A binder at this site must cover exposed aromatic and aliphatic side chains while also accommodating the acidic and basic groups scattered among them, on a surface that is part helix and part loop. The target is an ArnR1-like winged helix-turn-helix domain-containing protein from unclassified Lentisphaerota, and the binder is a 117-residue nanobody. All structures and binding effects described here are computed rather than measured.

Target sequence: MVRGRDKSSSEWPPLPTRPTDAGGGGGAISAERLFQEQVAQLNETHFLVLLWAAQGEDRRIRYNITNVFDDLKSAGVTRTKQTAVAAVDALHVLRFVTVREEGNRKNIYITRYGAKALEALVVGGAFTSRRSAFVEGQ

Starting nanobody: QVQLQESGGGLVEAGGSLRLSCLGSGLTPSVAFIGWFRQAPGKEREFVASISYTGEYTNYADSVKGRFTISRDNAKNTVYLQMSSLKPEDTAVYYCAGRRIGLSDVWGQGTQVTVSS

Predicted structure:
Amino acid sequence: MVRGRDKSSSEWPPLPTRPTDAGGGGGAISAERLFQEQVAQLNETHFLVLLWAAQGEDRRIRYNITNVFDDLKSAGVTRTKQTAVAAVDALHVLRFVTVREEGNRKNIYITRYGAKALEALVVGGAFTSRRSAFVEGQ
Amino acid sequence: QVQLQESGGGLVEAGGSLRLSCLGSGLTPSVAFIGWFRQAPGKEREFVASISYTGEYTNYADSVKGRFTISRDNAKNTVYLQMSSLKPEDTAVYYCAGRRIGLSDVWGQGTQVTVSS
């Protein structure tokens, strides 16, 4: 019989439902409202791209569009490169990632705005993390 | 890899103040929260305070609300715990911890805080 020793979520209090701030949500049209609406449009694919790009940076691993596709396919999220490219392109347009040509590869980096988006998605709890075979295998 | 190092512990008189620091290496948005926990002799480790990567989300245990303030400076990769109005009951080893998305927590080695009467 094997017993788990994962206590990470049990030691932490429940995640907060709203940011700690003095102002709360903005009016009908505000920068914060726009941001929340943009985050609400993100799906599991976008969430995983943000997460894996951040994890790649944890390990100082360059993470490119081909790595994104391979990981999404390995996780069973998509079978097409078009879906991976579209997800990266959407995050790039929103300025949640940057794409840099480094050597002969286009590497993906999470931005400050992307970090805020990833945090909002984590707090919202709509998506479960999945392992990146590429990042974990390095 | 993500590594955490606490500093700033020591001996302080009741009613005094102390600031703990948690220096992190490899802190990225995948470390969603940094928190402080404490463990007094013979007691279970308990949550004290946490702060999200952006600083927008903070949380405090009821026993420290109004006395402790958590903050972070991402340019310095450091999370602070400002402790004020310290009581003998605050005596403990204080640990910095990182909650990683989809991975196990990362823990520092701890720093001793002793509050004398």

Numbering is sequential along each chain and follows no antibody scheme. In the starting model, CDR1 lies along the target helix bearing Ala54 and Asp58, and CDR2 meets the target's Glu119 and the loop around Thr20. Framework, CDR1, CDR2 and CDR3 residues together surround the target's Trp12. Every replacement is made in the nanobody, and each mutant is built on and compared with the best design so far, called the incumbent.

The first mutant is Arg99→Lys in CDR3, where the arginine rests against the target's Trp12. In silico, its affinity is on par with that of the incumbent, which stays in place. Lysine keeps the Trp12 contact and also reaches the target's Leu15. The guanidinium group therefore seems dispensable, another long side chain serving equally well.

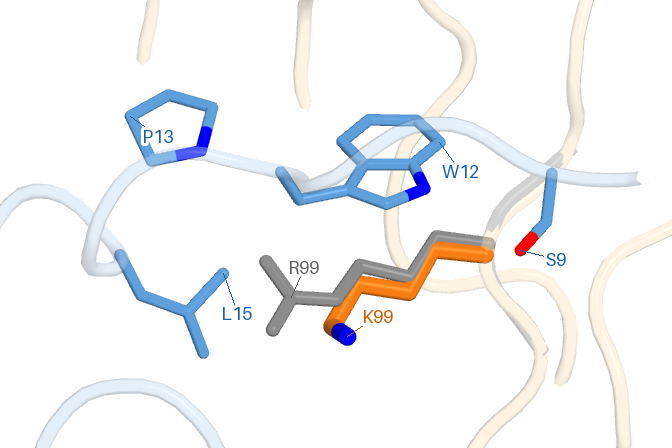
Arg99→Lys near target Trp12 and Leu15, with the old side chain in gray, the new one in orange and target residues in blue. These views use one predicted model apiece and draw its polar contacts as dashes; a bond that most other predictions lack is treated as absent in the text.

Thr28→Ile + Gly35→Pro alters two CDR1 positions. Thr28 hydrogen-bonds to the target's Asp58 and Ala54 backbone and lies against Glu57, while Gly35 only grazes Trp12. The predicted effect on binding is a severe impairment, and no reliable complex emerges. Isoleucine lacks the hydroxyl that suits this acidic patch, and proline may distort the strand leaving CDR1, but the two effects cannot be separated.

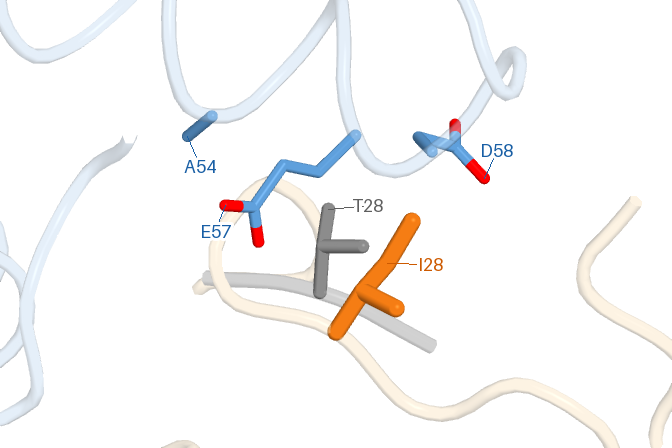
Thr28→Ile beside target Ala54, Glu57 and Asp58.

Phe33→Asp replaces a CDR1 ring that sits against the target's Trp12 and Leu15. Per the model, binding moves sharply downward, and the nanobody cannot be placed with confidence. The likely cause is that a short carboxylate, costly to remove from water, takes the place of a large nonpolar surface between hydrophobic partners.

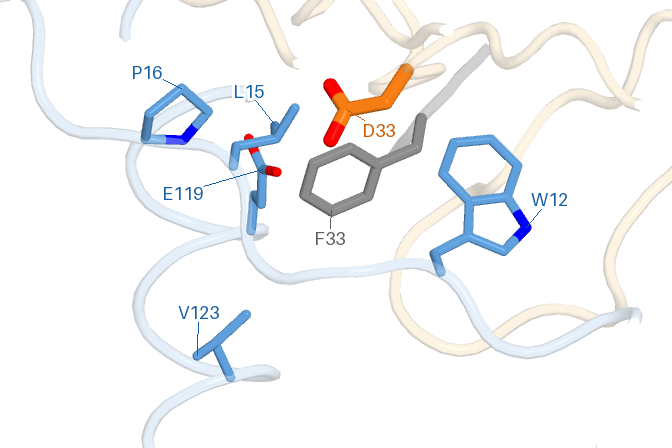
Phe33→Asp with target Trp12, Leu15, Pro16, Glu119 and Val123.

Ala97→Tyr enlarges a residue at the base of CDR3 whose methyl group meets the target's Trp12. Relative to the incumbent, it makes the predicted interaction weaker. Tyrosine still touches Trp12, and the binder's Arg100 gains a salt bridge to the target's Asp58, but Thr28 and Ser30 lose their hydrogen bonds to that aspartate. The ring may be too large for this space, shifting the nanobody at the expense of CDR1.

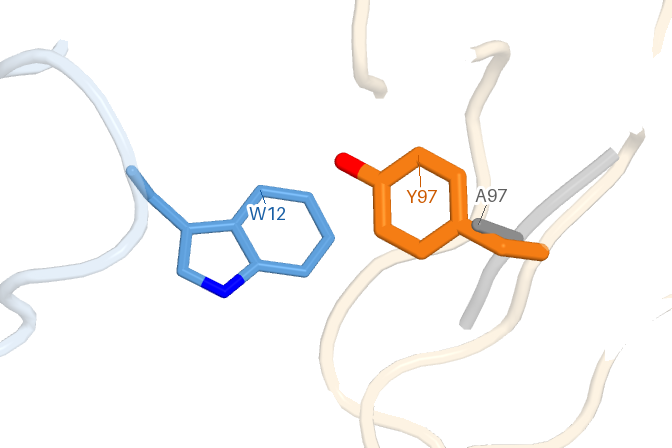
Ala97→Tyr next to target Trp12.

Gly102→Phe adds a ring to CDR3 at a point that just brushes the target's Ser129. Of the two designs, the better predicted binder is the incumbent, by a wide margin. The mutant has no dependable binding geometry to inspect, but the loop may need either the small size or the backbone freedom of glycine here.

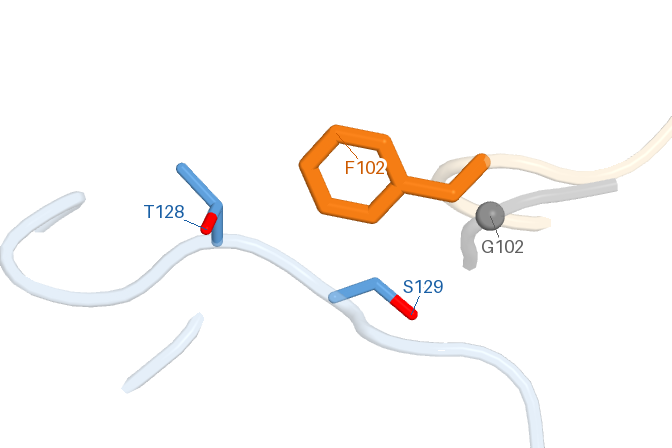
Gly102→Phe near target Thr128 and Ser129.

Ser52→Asn changes a CDR2 residue that sits against the target's Glu119 and hydrogen-bonds to it. The computed affinity declines steeply, and the arrangement of the complex becomes uncertain. Asparagine can also donate hydrogen bonds, so the problem is probably one of fit: a longer amide may be unable to meet the carboxylate from where the compact hydroxyl does.

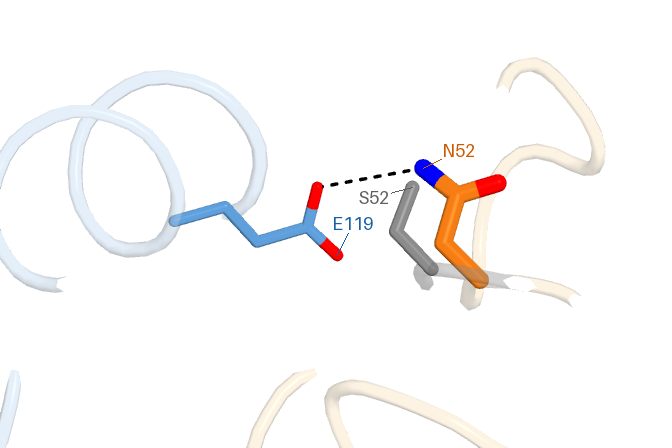
Ser52→Asn facing target Glu119.

Gly98→Leu introduces a branched side chain at a CDR3 position in marginal contact with the target's Trp12. The modelled result is an impairment. Leucine gains no real hold on Trp12, while the binder's Thr28 and Pro29 lose contact with the target's Ala54, and its Glu56 loses a backbone hydrogen bond to Thr20. These distant losses suggest that a side chain here disturbs how the nanobody is seated.

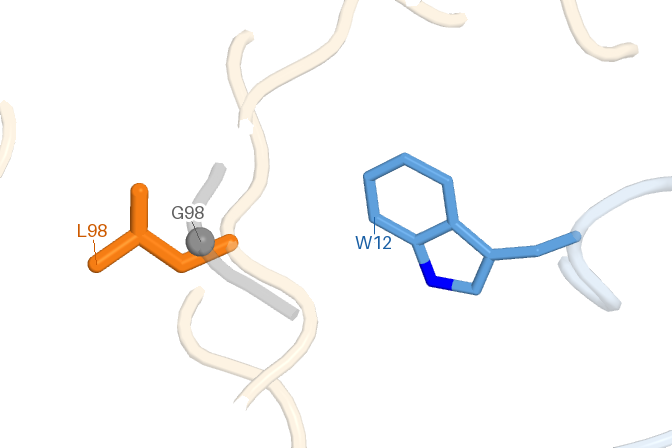
Gly98→Leu near target Trp12.

Leu103→Tyr concerns a CDR3 residue that only skims the target's Gln55 and Glu136. Per the model, binding moves upward, and this mutant becomes the incumbent. Tyrosine lies against the target's Arg131 and Glu136 and hydrogen-bonds to the glutamate, while the backbone of the binder's Gly102 gains a hydrogen bond to Arg131. A longer side chain ending in a hydroxyl plausibly suits this charged edge better than a purely aliphatic one.

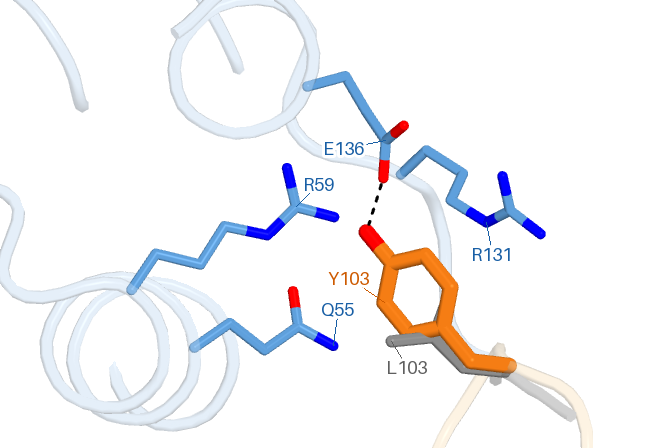
Leu103→Tyr among target Gln55, Arg59, Arg131 and Glu136.

Thr54→Asn returns to CDR2, where threonine contacts the target's Lys116 and hydrogen-bonds to Glu119 through both backbone and side chain. The replacement makes the predicted interaction weaker than the incumbent's. Asparagine preserves these contacts and adds a hydrogen bond to the backbone of the target's Ala115, but the binder's Tyr53 parts from Ala115 and its Pro29 from Ile110. The new bond apparently does not repay the close nonpolar fit that threonine allows.

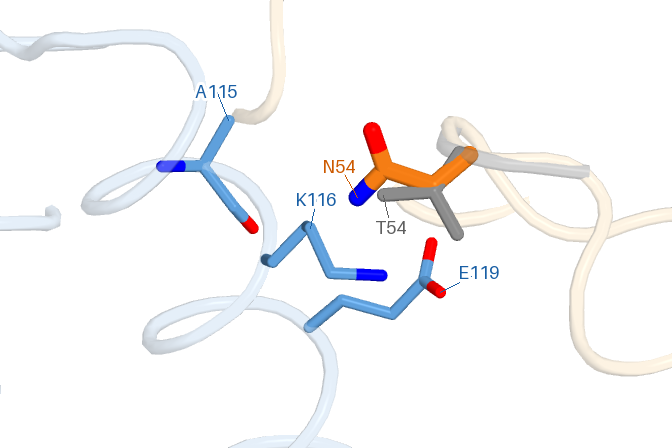
Thr54→Asn with target Ala115, Lys116 and Glu119.

Ser30→Gly removes a CDR1 side chain that touches the target's Ala54 and Gln55 and hydrogen-bonds to Asp58. Of the two designs, the incumbent is expected to bind better. Glycine retains only faint contact with the helix, and the binder's Thr28 loses its bond to the Ala54 backbone. The hydroxyl probably helps fasten CDR1 to Asp58, and glycine may also loosen the loop.

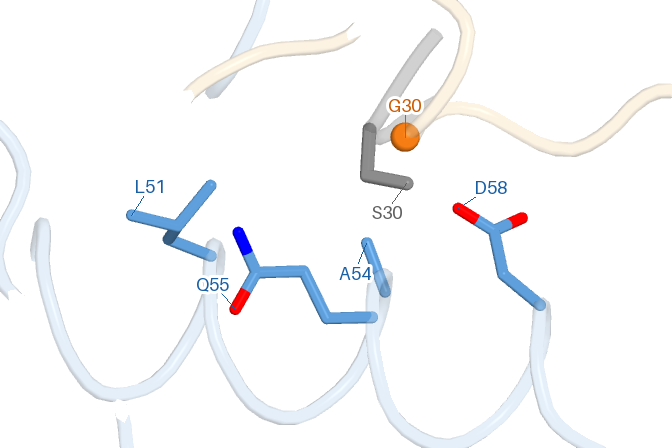
Ser30→Gly beside target Leu51, Ala54, Gln55 and Asp58.

Thr54→Lys puts a positive charge on the threonine position that engages the target's Lys116 and Glu119. In silico, affinity falls far below the incumbent's. Lysine forms no salt bridge with Glu119, keeps only the backbone hydrogen bond to it, and lies against the target's Arg112. The binder's Thr58 also loses its hydrogen bonds to Thr20. As with asparagine, a longer side chain seems to fit poorly, and the basic neighbors may add repulsion.

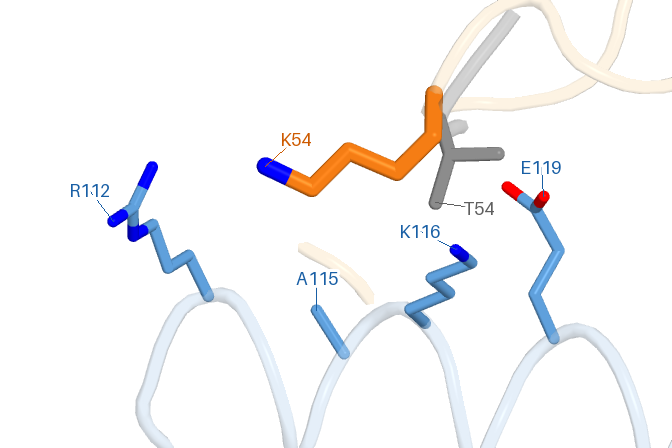
Thr54→Lys with target Arg112, Ala115, Lys116 and Glu119.

Tyr53→Met + Gly98→Asp pairs a CDR2 replacement with one in CDR3. Tyr53 covers the target's Ala115 and makes a backbone hydrogen bond to Glu119, while Gly98 lies at the fringe of Trp12. The prediction is a large impairment. Methionine keeps the backbone bond but leaves Ala115, and aspartate gains nothing at Trp12. The binder's Thr28 also loses its contacts with Ala54 and Glu57. Either replacement could be responsible.

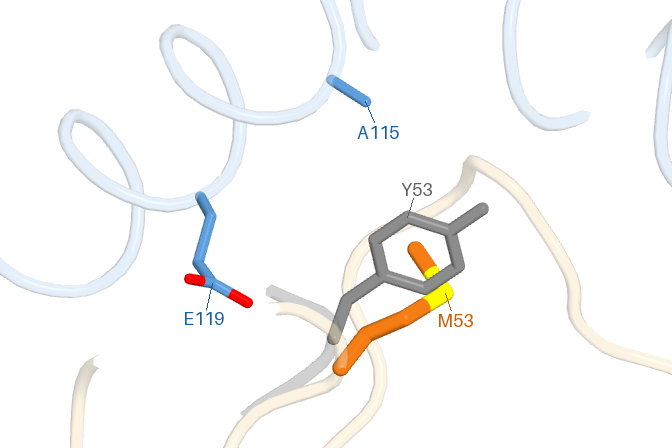
Tyr53→Met near target Ala115 and Glu119.

Gly98→Ser + Gly102→Arg replaces two CDR3 glycines, the first close to the target's Trp12 and the second now hydrogen-bonded through its backbone to Arg131. Modelled binding drops markedly, and no trustworthy complex is obtained. Arginine next to Arg131 could be repelled, although neither replacement is isolated here. Together with the earlier mutants, the result suggests that the loop has little tolerance for side chains at these positions.

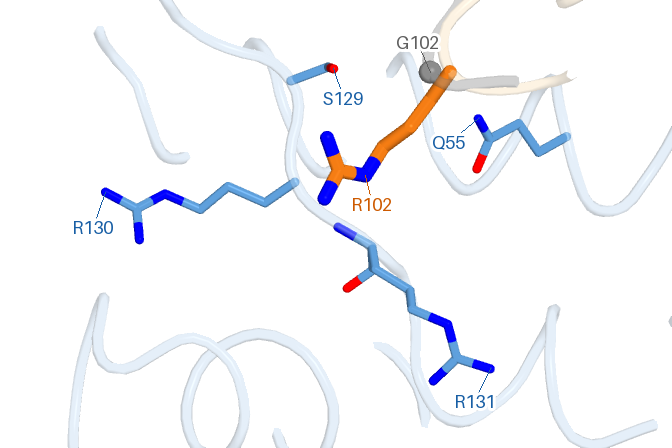
Gly102→Arg with target Gln55, Ser129, Arg130 and Arg131.

Gly98→Asp next appears alone, at the glycine bordering the target's Trp12. It makes the predicted interaction weaker than the incumbent's. Aspartate hardly reaches Trp12, and the binder's Thr28 again loses its bond to the Ala54 backbone. Leucine behaved similarly, which points to loss of glycine more than to charge. The decline is smaller than in the double mutant with Tyr53→Met, so the methionine probably carries a cost of its own.

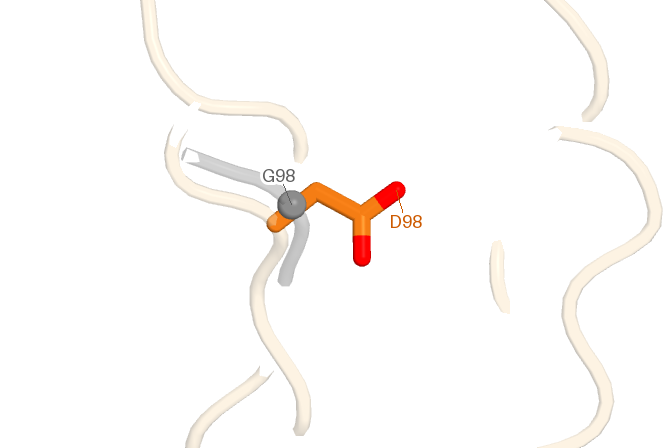
Gly98→Asp, with no target residue near enough to be drawn.

Pro29→Leu alters a CDR1 residue nestled among the target's Ala54, Ile110 and Ala115. The better predicted binder of the pair is the incumbent. Leucine keeps these contacts, and its backbone and that of Ser30 gain hydrogen bonds to the target's Asp58. However, Thr28 loses Glu57, and both Thr28 and Ser30 give up contacts with Ala54. Proline's rigidity may hold the loop in a shape that fits the helix better.

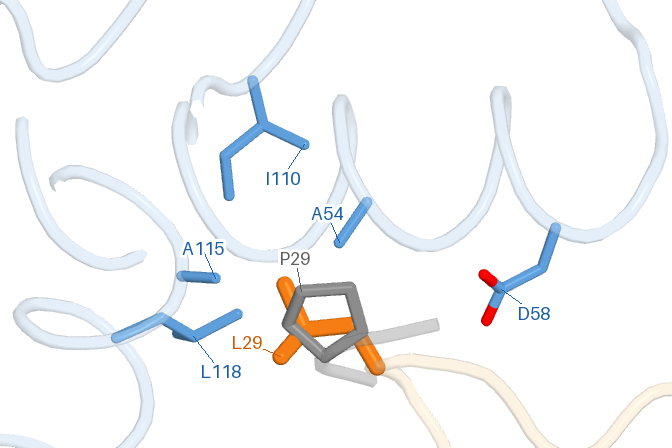
Pro29→Leu among target Ala54, Asp58, Ile110, Ala115 and Leu118.

Arg99→Phe substitutes an aromatic ring for the arginine lying on the target's Trp12. Its computed affinity is about level with that of the incumbent, which is retained. Phenylalanine contacts Trp12 and the target's Arg5, while the binder's Glu56 and Thr58 lose their hydrogen bonds to Thr20. Gain and loss may cancel, and the position appears to need no positive charge so long as Trp12 stays covered.

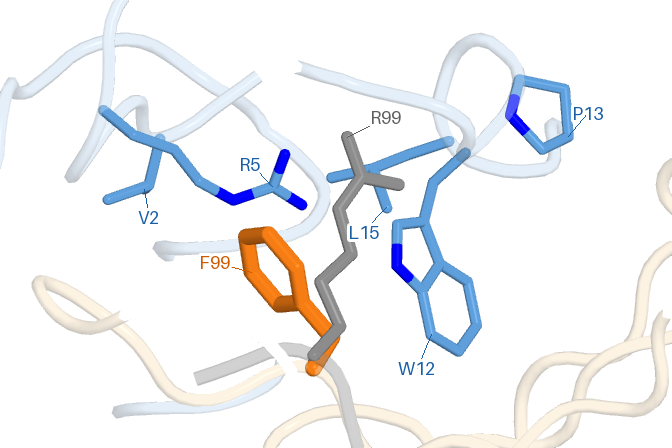
Arg99→Phe with target Val2, Arg5, Trp12, Pro13 and Leu15.

Glu56→Arg reverses a charge in CDR2. The glutamate forms a salt bridge with the target's Lys116 and a backbone hydrogen bond with Thr20, and lies near the like-charged Glu119. The predicted effect is an improvement, and this mutant becomes the incumbent. Arginine keeps the Thr20 bond, lies along the target's Pro19 and Lys116, and forms a salt bridge with Glu32. That pairing and relief of the repulsion from Glu119 probably outweigh both the like charge of Lys116 and the loss of the bond between the binder's Thr28 and Ala54.

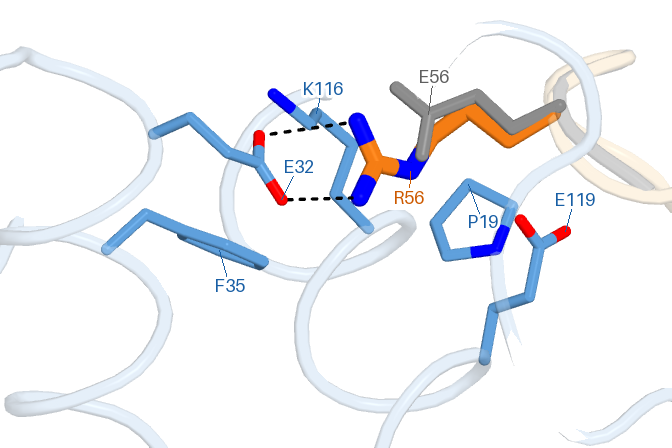
Glu56→Arg with target Pro19, Glu32, Phe35, Lys116 and Glu119.

Ser30→Thr + Arg99→Lys combines two conservative replacements. Ser30 touches the target's Ala54 and Gln55 and hydrogen-bonds to Asp58, while Arg99 rests on Trp12. Per the model, binding moves upward, and both replacements are kept. Threonine preserves the hydrogen bond and fits more closely against Asp58, lysine stays on Trp12, and the binder's Phe33 gains contact with Val123, although Pro29 slips from Ala54. Lysine alone was neutral in the starting design, which hints at a role for threonine's extra methyl group, but threonine is never tested separately.

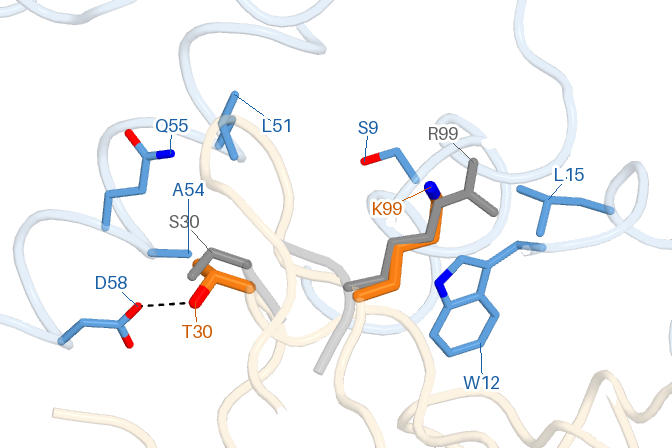
Ser30→Thr + Arg99→Lys with target Ser9, Trp12, Leu15, Leu51, Ala54, Gln55 and Asp58.

The best design overall carries Ser30→Thr + Glu56→Arg + Arg99→Lys + Leu103→Tyr. It is predicted to bind far better than the starting nanobody, and its interface is modelled with confidence.

Final nanobody: QVQLQESGGGLVEAGGSLRLSCLGSGLTPTVAFIGWFRQAPGKEREFVASISYTGRYTNYADSVKGRFTISRDNAKNTVYLQMSSLKPEDTAVYYCAGKRIGYSDVWGQGTQVTVSS

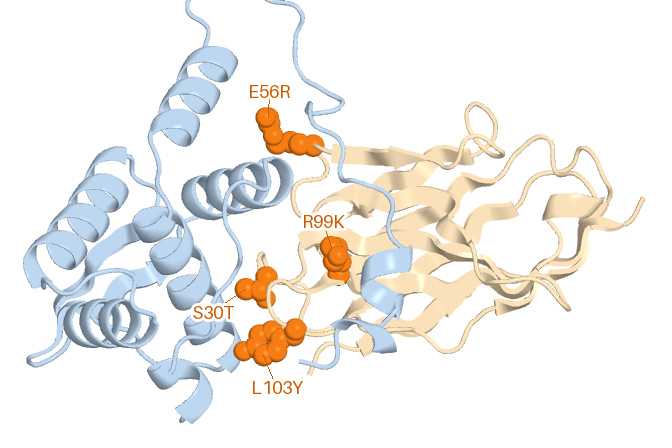
The whole final complex, with the target in pale blue, the nanobody in pale orange and side chains that differ from the start as orange spheres.

The predictions favor a binder that encloses the target's Trp12 and meets its carboxylates with well-fitted polar groups. Around Trp12, they favor a nonpolar ring at binder position 33, a small residue at 97 and a sizable one at 99, where arginine, lysine and phenylalanine perform alike. The target's Asp58 is best served by hydroxyls at 28 and 30 flanking Pro29, and its Glu119 by the compact Ser52 and Thr54, with tyrosine retained at 53. At the edges, the model prefers arginine at 56, reaching the target's Glu32, and tyrosine at 103, which in the final complex hydrogen-bonds to Arg59 and Glu136. The binder's Phe37, Arg45, Tyr57, Thr58 and Ile101 also contribute contacts but are untested. The predictions disfavor side chains at Gly98 or Gly102, longer residues at 52 or 54, a carboxylate at 33, and replacements that gain a local contact while unseating CDR1 from its helix.